# Antibody mutations against a Chryseobacterium inhibitor I9 domain-containing protein

Target, an inhibitor I9 domain-containing protein from Chryseobacterium: MKTYIAVLKKDIDIENLEKELKKKNIKPAAHYTSIGVVKLESEKPVYQKDFEEYFISVEEDKNIKIE

Starting antibody Fv, numbered sequentially along each chain: VH: EVQLVESGGGLVQPGGSLRLSCAASGFTLSDYPMNWVRQAPGKGLEWVGEIILFRGTITTHYAESVKGRFTISRDDSKNSLYLQMNSLKTEDTAVYYCARLIEGTDPSGKFIKYVDPWGQGTTVTVSS VL: DIVMTQTPLSLSVTPGQPASISCKSSQSLNGIEGAKLLNWVLQKPGQSPQRLIYEASNRASGVPDRFSGSGSGTDFTLKISRVEAEDVGVYYCMQLKGGLTFGQGTKLEIK

The two are predicted to dock like this:
Amino acid sequence: MKTYIAVLKKDIDIENLEKELKKKNIKPAAHYTSIGVVKLESEKPVYQKDFEEYFISVEEDKNIKIE
Amino acid sequence: EVQLVESGGGLVQPGGSLRLSCAASGFTLSDYPMNWVRQAPGKGLEWVGEIILFRGTITTHYAESVKGRFTISRDDSKNSLYLQMNSLKTEDTAVYYCARLIEGTDPSGKFIKYVDPWGQGTTVTVSS
Amino acid sequence: DIVMTQTPLSLSVTPGQPASISCKSSQSLNGIEGAKLLNWVLQKPGQSPQRLIYEASNRASGVPDRFSGSGSGTDFTLKISRVEAEDVGVYYCMQLKGGLTFGQGTKLEIK
Repeated sequence: MKTYIAVLKKDIDIENLEKELKKKNIKPAAHYTSIGVVKLESEKPVYQKDFEEYFISVEEDKNIKIE
Repeated sequence: EVQLVESGGGLVQPGGSLRLSCAASGFTLSDYPMNWVRQAPGKGLEWVGEIILFRGTITTHYAESVKGRFTISRDDSKNSLYLQMNSLKTEDTAVYYCARLIEGTDPSGKFIKYVDPWGQGTTVTVSS
Repeated sequence: DIVMTQTPLSLSVTPGQPASISCKSSQSLNGIEGAKLLNWVLQKPGQSPQRLIYEASNRASGVPDRFSGSGSGTDFTLKISRVEAEDVGVYYCMQLKGGLTFGQGTKLEIK
């Protein structure tokens, strides 16, 4: 289980994004709506190209060490 | 005991400058998005701008009516938020509030967002 | 920019009678996981604003159960089942999707 930081595009369809995340077993962990950022948890890598309609970028959050 | 206290308001002429302060107590100011909101006499609430620290990056956003004239900053060592107001206009006359934004999840994992607390406000009067 | 439109702008209510305030946004305020990025704020005479309802329908601590909020997407409603004298003030809806923007306010008075 790894954590990713995704930067959202403006004016996206949130309902449809949730469906696409669920299809790939990706869970939202936090949503910082003020800066348009969502934290994601996934067993598999999360790729920006699979969510081009929704994400400007996706990066693995490696700054948090989890035991 | 979470509290916000604004200061620095006063009377200033058009074209002048003024710096407002907002002192936070009972919480660490840098952990939360902070906002300025104003209220002209007899009018409704108007958002002025926000400052957010996220993963070492500071982001600010401003209402169009103040963009280029107002700057939000903070001093984490003093747990304080500031609003620098330049090129003041009579339309900037208002009570200015600082406010803390809460973002998080409730126990069921649902995202929640609200503003709490609000300060008591400080009055700025821009008049010839 | 998200425009918030509030109706009515003024209410004069006999004590004990219900009141209803409508708030419409120019964009959906739906968020991830069913979040509703809409708050109601009350400003009593001579006071700072205070939170009343968050997440469109959740009462803040200390808010009586005669206050209820409902709605989603672009249409939201605040209801007071029985208005009391202490309910006097100006009610604002506020969107939190991008920045904070407010409705025009609804002034509630006792008739």

Every structure and effect described here is computed rather than measured.

## Mutant 1

Q: Heavy F111 rests against target A29 and A30, while heavy T105 has no steady contact. Does heavy T105L with F111L lose affinity?

A: No, predicted affinity is about the same, and the starting design stays. The mutant cannot be placed reliably, but leucine may preserve enough of the phenylalanine's nonpolar surface to suit the alanines.

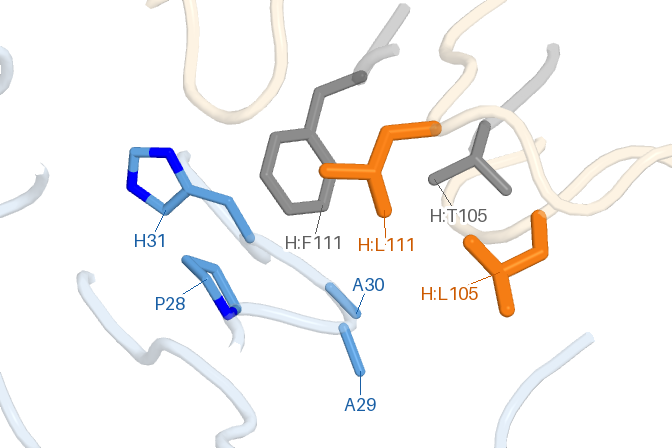
Heavy F111L and T105L with target P28, A29, A30 and H31, showing old side chains in gray, new ones in orange and target residues in blue. Dashes in these pictures mark polar contacts in a single prediction; the discussion ignores those that don't recur across predictions.

## Mutant 2

Q: Heavy T105W and F111Y replace the same noncontacting threonine and the ring against target A29 and A30. Is binding increased, decreased or unchanged?

A: Decreased, the prediction says. The pose is uncertain, and either the bulky tryptophan or the tyrosine's added hydroxyl could be responsible.

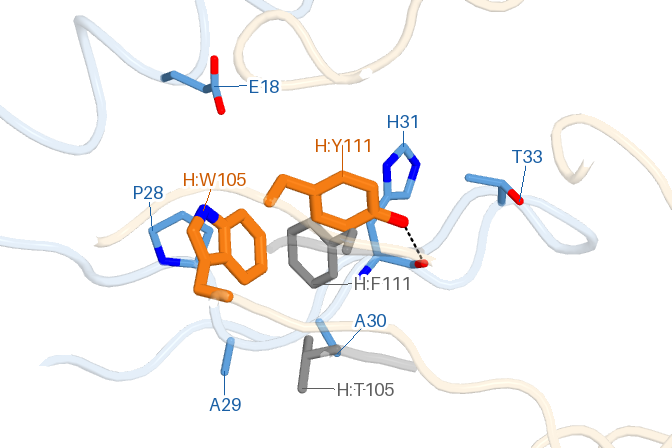
Heavy F111Y and T105W with target residues including P28, A29, A30 and H31.

## Mutant 3

Q: Heavy E103 lies against target Y32. Light E33 touches target P28 and makes a backbone hydrogen bond to target E18, despite their like charges. How does heavy E103L with light E33H compare with the starting design?

A: It is predicted to bind more weakly. No dependable pose emerges, but any relief of charge repulsion seems outweighed by losing one or both glutamates.

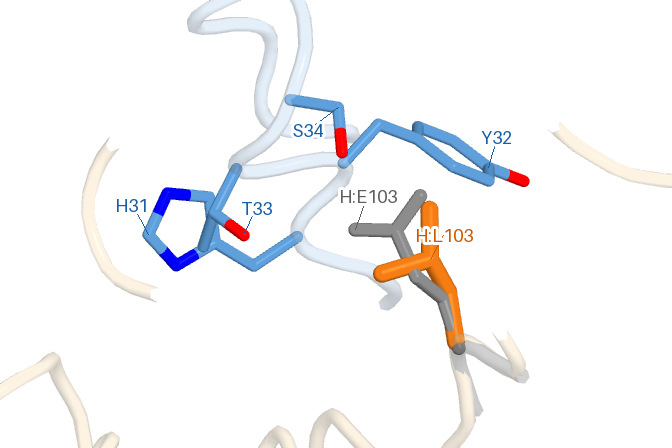
Heavy E103L, overlaid on the earlier design's pose, with target H31, Y32, T33 and S34.

## Mutant 4

Q: Heavy E103P alone replaces the glutamate beside target Y32. Does it improve binding, or is it a liability?

A: It is a predicted liability. Its contacts are unresolved, but proline removes the carboxylate and constrains the loop backbone, and either could hurt.

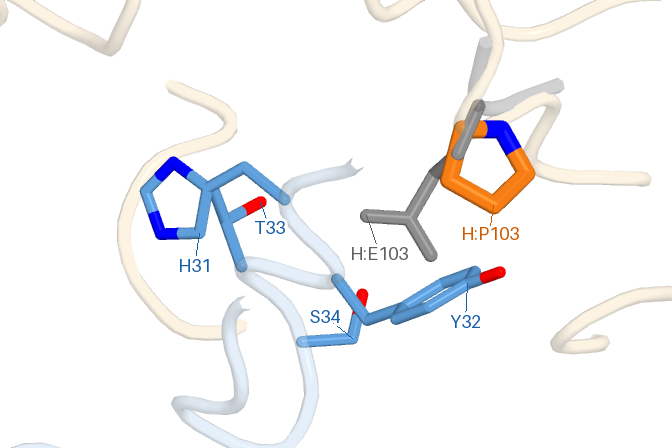
Heavy E103P, overlaid on the earlier design's pose, with target H31, Y32, T33 and S34.

## Mutant 5

Q: Heavy T59 touches target I35, while light N30 has no consistent partner. Would heavy T59M with light N30I be preferred over the best design so far?

A: No, the starting design is expected to bind better. Both mutations trade polar side chains for hydrophobic ones, but without a reliable pose the loss remains unexplained.

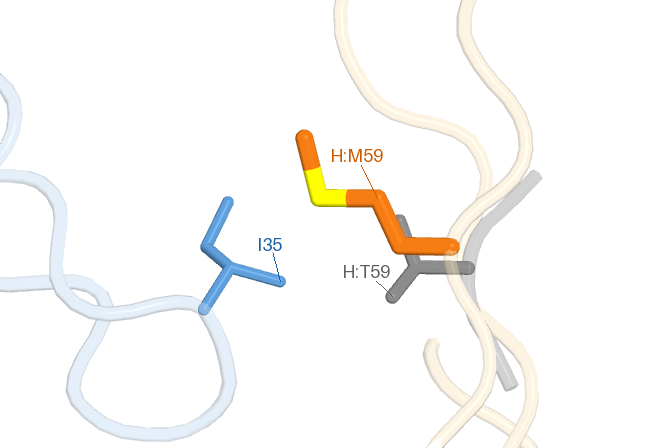
Heavy T59M with target I35.

## Mutant 6

Q: Heavy R55 forms a salt bridge with target D61, and heavy L101 makes no lasting contact. Does heavy R55S with L101I lose affinity?

A: Yes, computed affinity falls. The new geometry is uncertain. Serine cannot form the salt bridge, a plausible cause, although the isoleucine may contribute.

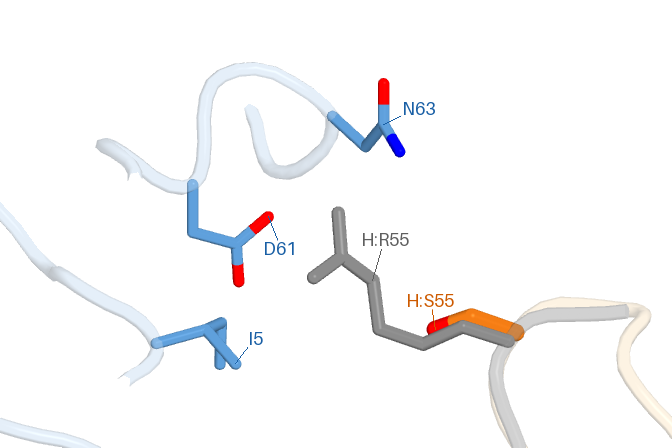
Heavy R55S, overlaid on the earlier design's pose, with target I5, D61 and N63.

## Mutant 7

Q: Light I32 sits against target E18, P28 and H31, while light K97 grazes target T33. With light I32F and K97L, is binding increased, decreased or unchanged?

A: Greatly increased in the prediction, and both mutations are carried forward. Light F32 keeps the old contacts and adds target I14 and L17 on the helix and V38 on a strand. Light L97 only brushes target I14 and T33. Elsewhere, light N30 and L96 gain hydrogen bonds to target E15 and T33 respectively, and light E33 gains a salt bridge to target K27. The larger ring probably fills a hydrophobic hollow between helix and sheet, though neither mutation is tested alone.

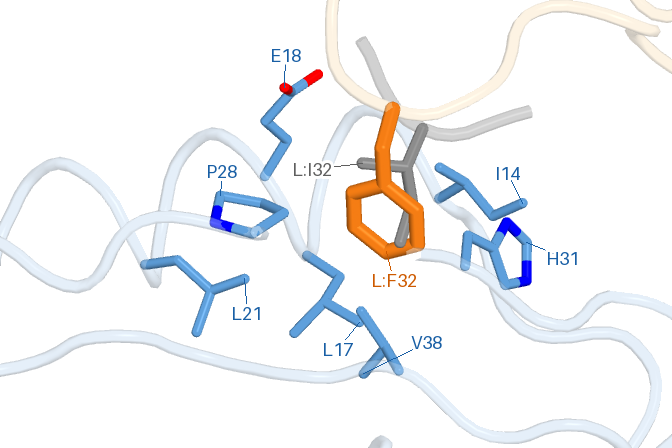
Light I32F with target I14, L17, E18, L21, P28, H31 and V38.

## Mutant 8

Q: Heavy E103 now hydrogen bonds to the backbone and side chain of target T33. How does heavy E103T bind compared with the best design so far?

A: More weakly, as modelled. Threonine makes no steady target contact, suggesting that its short, neutral side chain cannot replace a carboxylate as a hydrogen bond acceptor here.

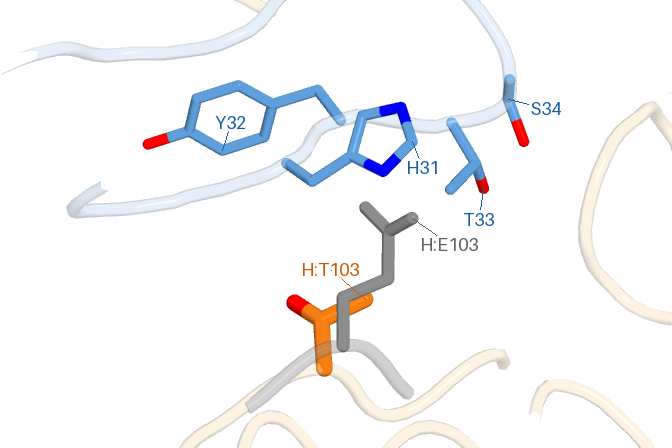
Heavy E103T with target H31, Y32, T33 and S34.

## Mutant 9

Q: Heavy R55 now forms salt bridges with target E59 and D61. Does heavy R55K improve binding, or is it a liability?

A: Neither; it is predicted to be roughly neutral, so arginine stays. Lysine loses the bridge to target E59, keeps the one to D61 and leans on I5. A long, positive side chain of either kind appears to serve.

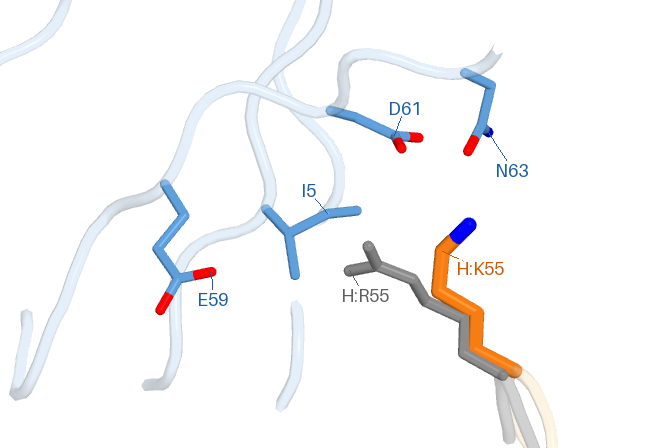
Heavy R55K with target I5, E59, D61 and N63.

## Mutant 10

Q: Heavy F111 covers target P28 through H31, and light F32 nestles between the target's helix and sheet. Would heavy F111N with light F32Q be preferred?

A: No, the best design so far has far better predicted binding. The mutant has no trustworthy pose. Replacing both rings with polar amides probably sacrifices hydrophobic packing, though their shares cannot be separated.

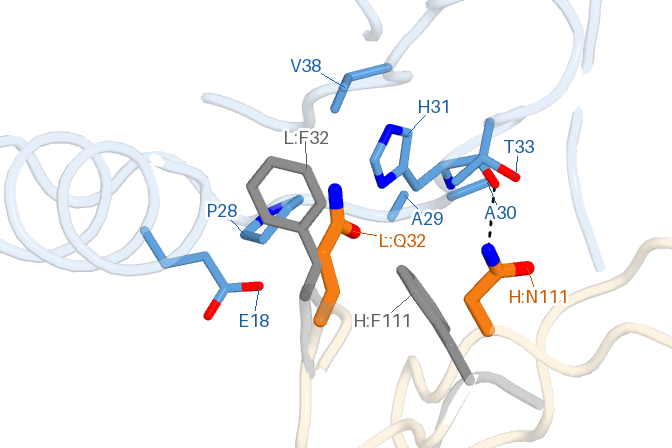
Light F32Q and heavy F111N with target residues including E18, P28, A30, H31 and V38.

## Mutant 11

Q: Heavy R55 pairs with target E59 and D61, while light L97 skims target I14 and T33. Does heavy R55H with light L97I lose affinity?

A: Yes, predicted affinity drops. Histidine touches and hydrogen bonds to target N63 but forms neither salt bridge, while isoleucine makes only glancing contact with target T33 and S34. Histidine is shorter and mostly uncharged, so lost charge pairing is the likelier cause.

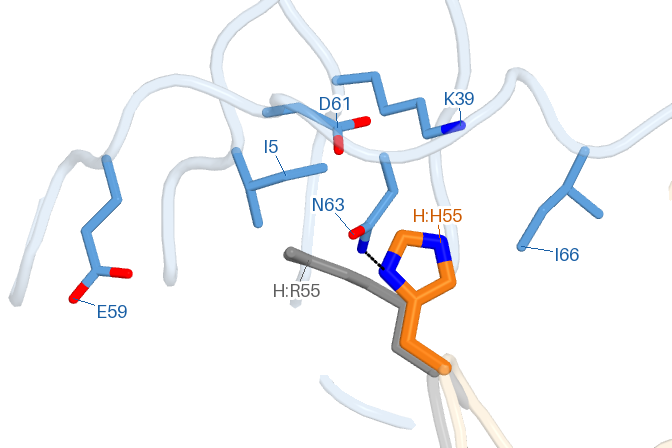
Heavy R55H with target residues including E59, D61 and N63.

## Mutant 12

Q: Light N30 hydrogen bonds to target E15, and the backbone of light L96 to target T33. With light N30I and L96V, is binding increased, decreased or unchanged?

A: Sharply decreased, by prediction. Valine keeps the backbone bond, but isoleucine merely rests against target E15. A hydrogen bond from heavy E103 to target T33 and the salt bridge from light E33 to target K27 also disappear, so the pair may unsettle a wider polar network.

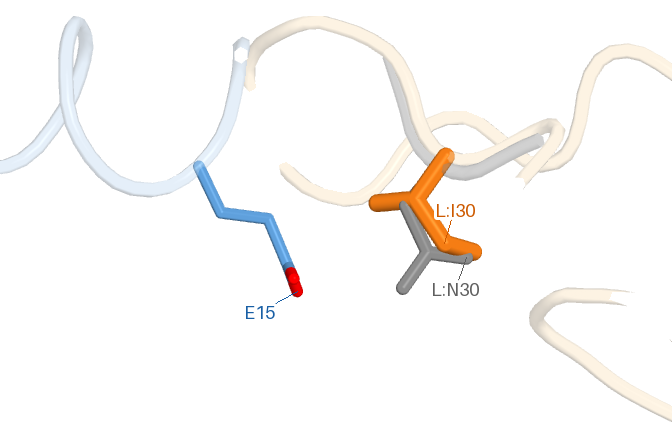
Light N30I with target E15.

## Mutant 13

Q: Light G31 grazes target I14 and E18, while light F32 contacts those residues plus L17, P28, H31 and V38. How does light G31K with F32A compare with the best design so far?

A: It is expected to bind far more weakly, and its placement is uncertain. Alanine probably leaves the ring's hollow empty, and lysine may disturb a loop shaped around glycine.

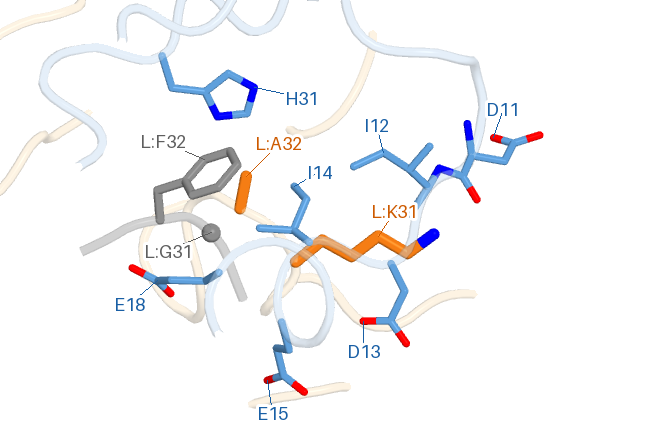
Light F32A and G31K, overlaid on the earlier design's pose, with target residues including I14, E15, E18 and H31.

## Mutant 14

Q: Heavy I52 lies against target S34 and I35, and light G31 just reaches target I14 and E18. Does heavy I52L with light G31L improve binding, or is it a liability?

A: It is a large predicted liability. Heavy L52 retains only faint contact with target I35, light L31 meets target H31, and light E33 loses its salt bridge to target K27. Looser heavy-chain packing and a shifted light-chain loop could both contribute.

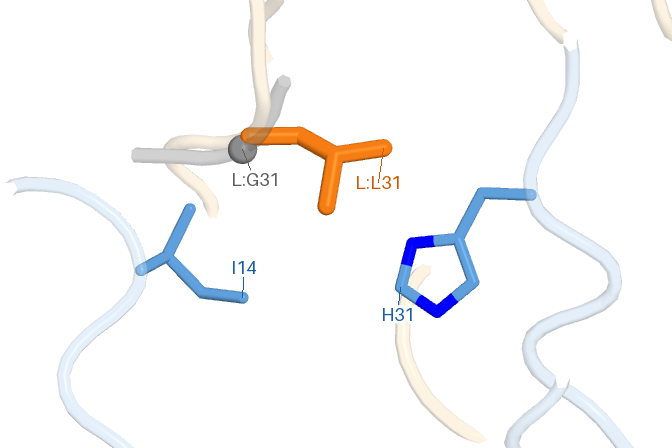
Light G31L with target I14 and H31.

## Mutant 15

Q: Heavy L101 only brushes target S34. Would heavy L101R be preferred over the best design so far?

A: Yes, it is predicted to bind better and is carried forward. Arginine hydrogen bonds to target T33 and presses against S34, so its reach and polar tip seem to suit this hydroxyl-bearing loop. Heavy K113 swaps its hydrogen bond to target T33 for one to the H31 backbone. Heavy R55 gains contact with target I5, while heavy I52 loses its packing against target S34.

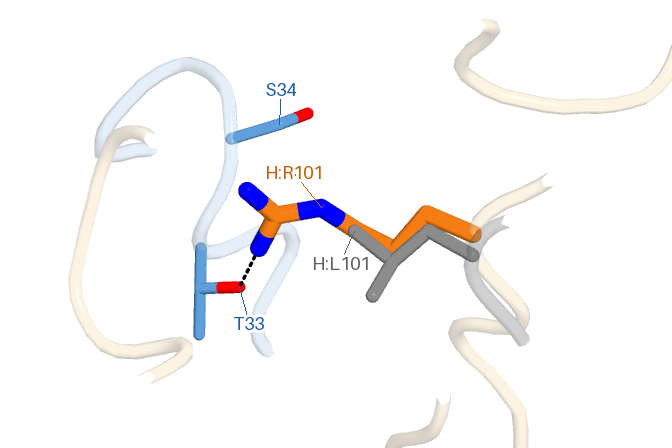
Heavy L101R with target T33 and S34.

## Mutant 16

Q: Heavy E103 touches target Y32 and T33, hydrogen bonding to the T33 side chain and the T33 and S34 backbone. Heavy K113 touches target H31 and T33 and bonds to the H31 backbone. Does heavy E103D with K113V lose affinity?

A: No, it gains predicted affinity, and both mutations are kept. Aspartate preserves the glutamate's contacts and adds a hydrogen bond to the target S34 side chain, while valine scarcely reaches T33. Heavy I52 regains target S34, and light G98 forms a backbone-to-backbone hydrogen bond with target T33. The shorter side chains may let this target loop settle closer, but neither can be credited alone.

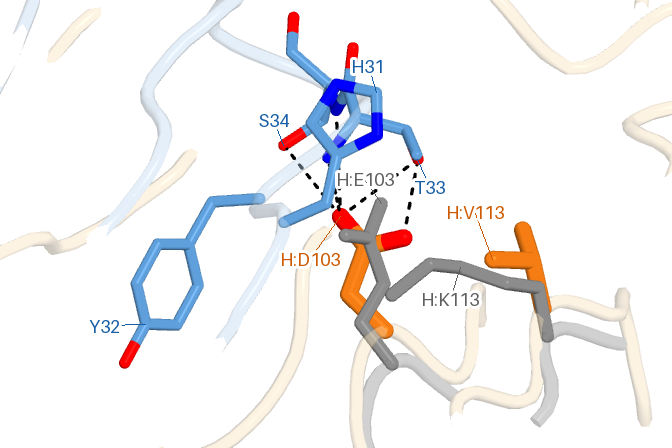
Heavy E103D and K113V with target H31, Y32, T33 and S34.

## The best design and what the target wants

The best design overall carries heavy L101R, E103D and K113V with light I32F and K97L. It has a confidently modelled interface and far better predicted binding than the start.

Its sequence: VH: EVQLVESGGGLVQPGGSLRLSCAASGFTLSDYPMNWVRQAPGKGLEWVGEIILFRGTITTHYAESVKGRFTISRDDSKNSLYLQMNSLKTEDTAVYYCARRIDGTDPSGKFIVYVDPWGQGTTVTVSS VL: DIVMTQTPLSLSVTPGQPASISCKSSQSLNGFEGAKLLNWVLQKPGQSPQRLIYEASNRASGVPDRFSGSGSGTDFTLKISRVEAEDVGVYYCMQLLGGLTFGQGTKLEIK

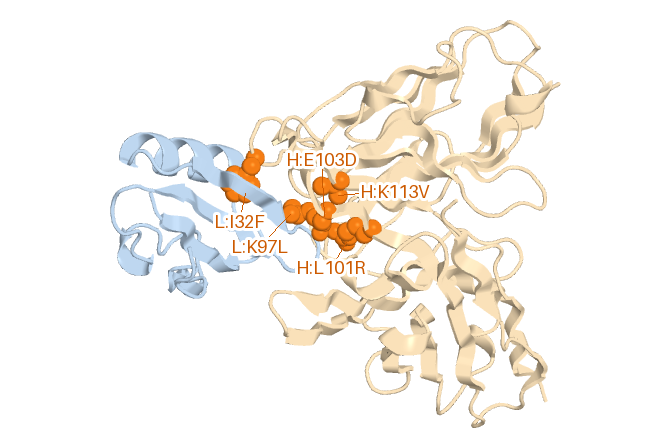
The whole final complex, with the target in pale blue, the binder in pale orange and side chains that differ from the start as orange spheres.

The predictions favor a large hydrophobic ring at light 32, between target I14, L17, P28 and V38. They also favor nonpolar cover from heavy F111 over target P28 through H31, where leucine may be tolerated. Heavy I52 and the untested heavy F54 supply packing around target I35.

At target T33 and S34, the predictions favor hydrogen bond partners: arginine at heavy 101, a carboxylate at heavy 103 (best as aspartate alongside heavy V113), and the backbones of light 96 and 98. They also favor arginine or lysine at heavy 55 facing target D61, and asparagine at light 30 facing target E15.

The clearest change to avoid is removing the heavy 103 carboxylate. Predictions for paired mutations also argue against small or polar residues at light 32, bulk at light 31, isoleucine at light 30 and losing the positive charge at heavy 55.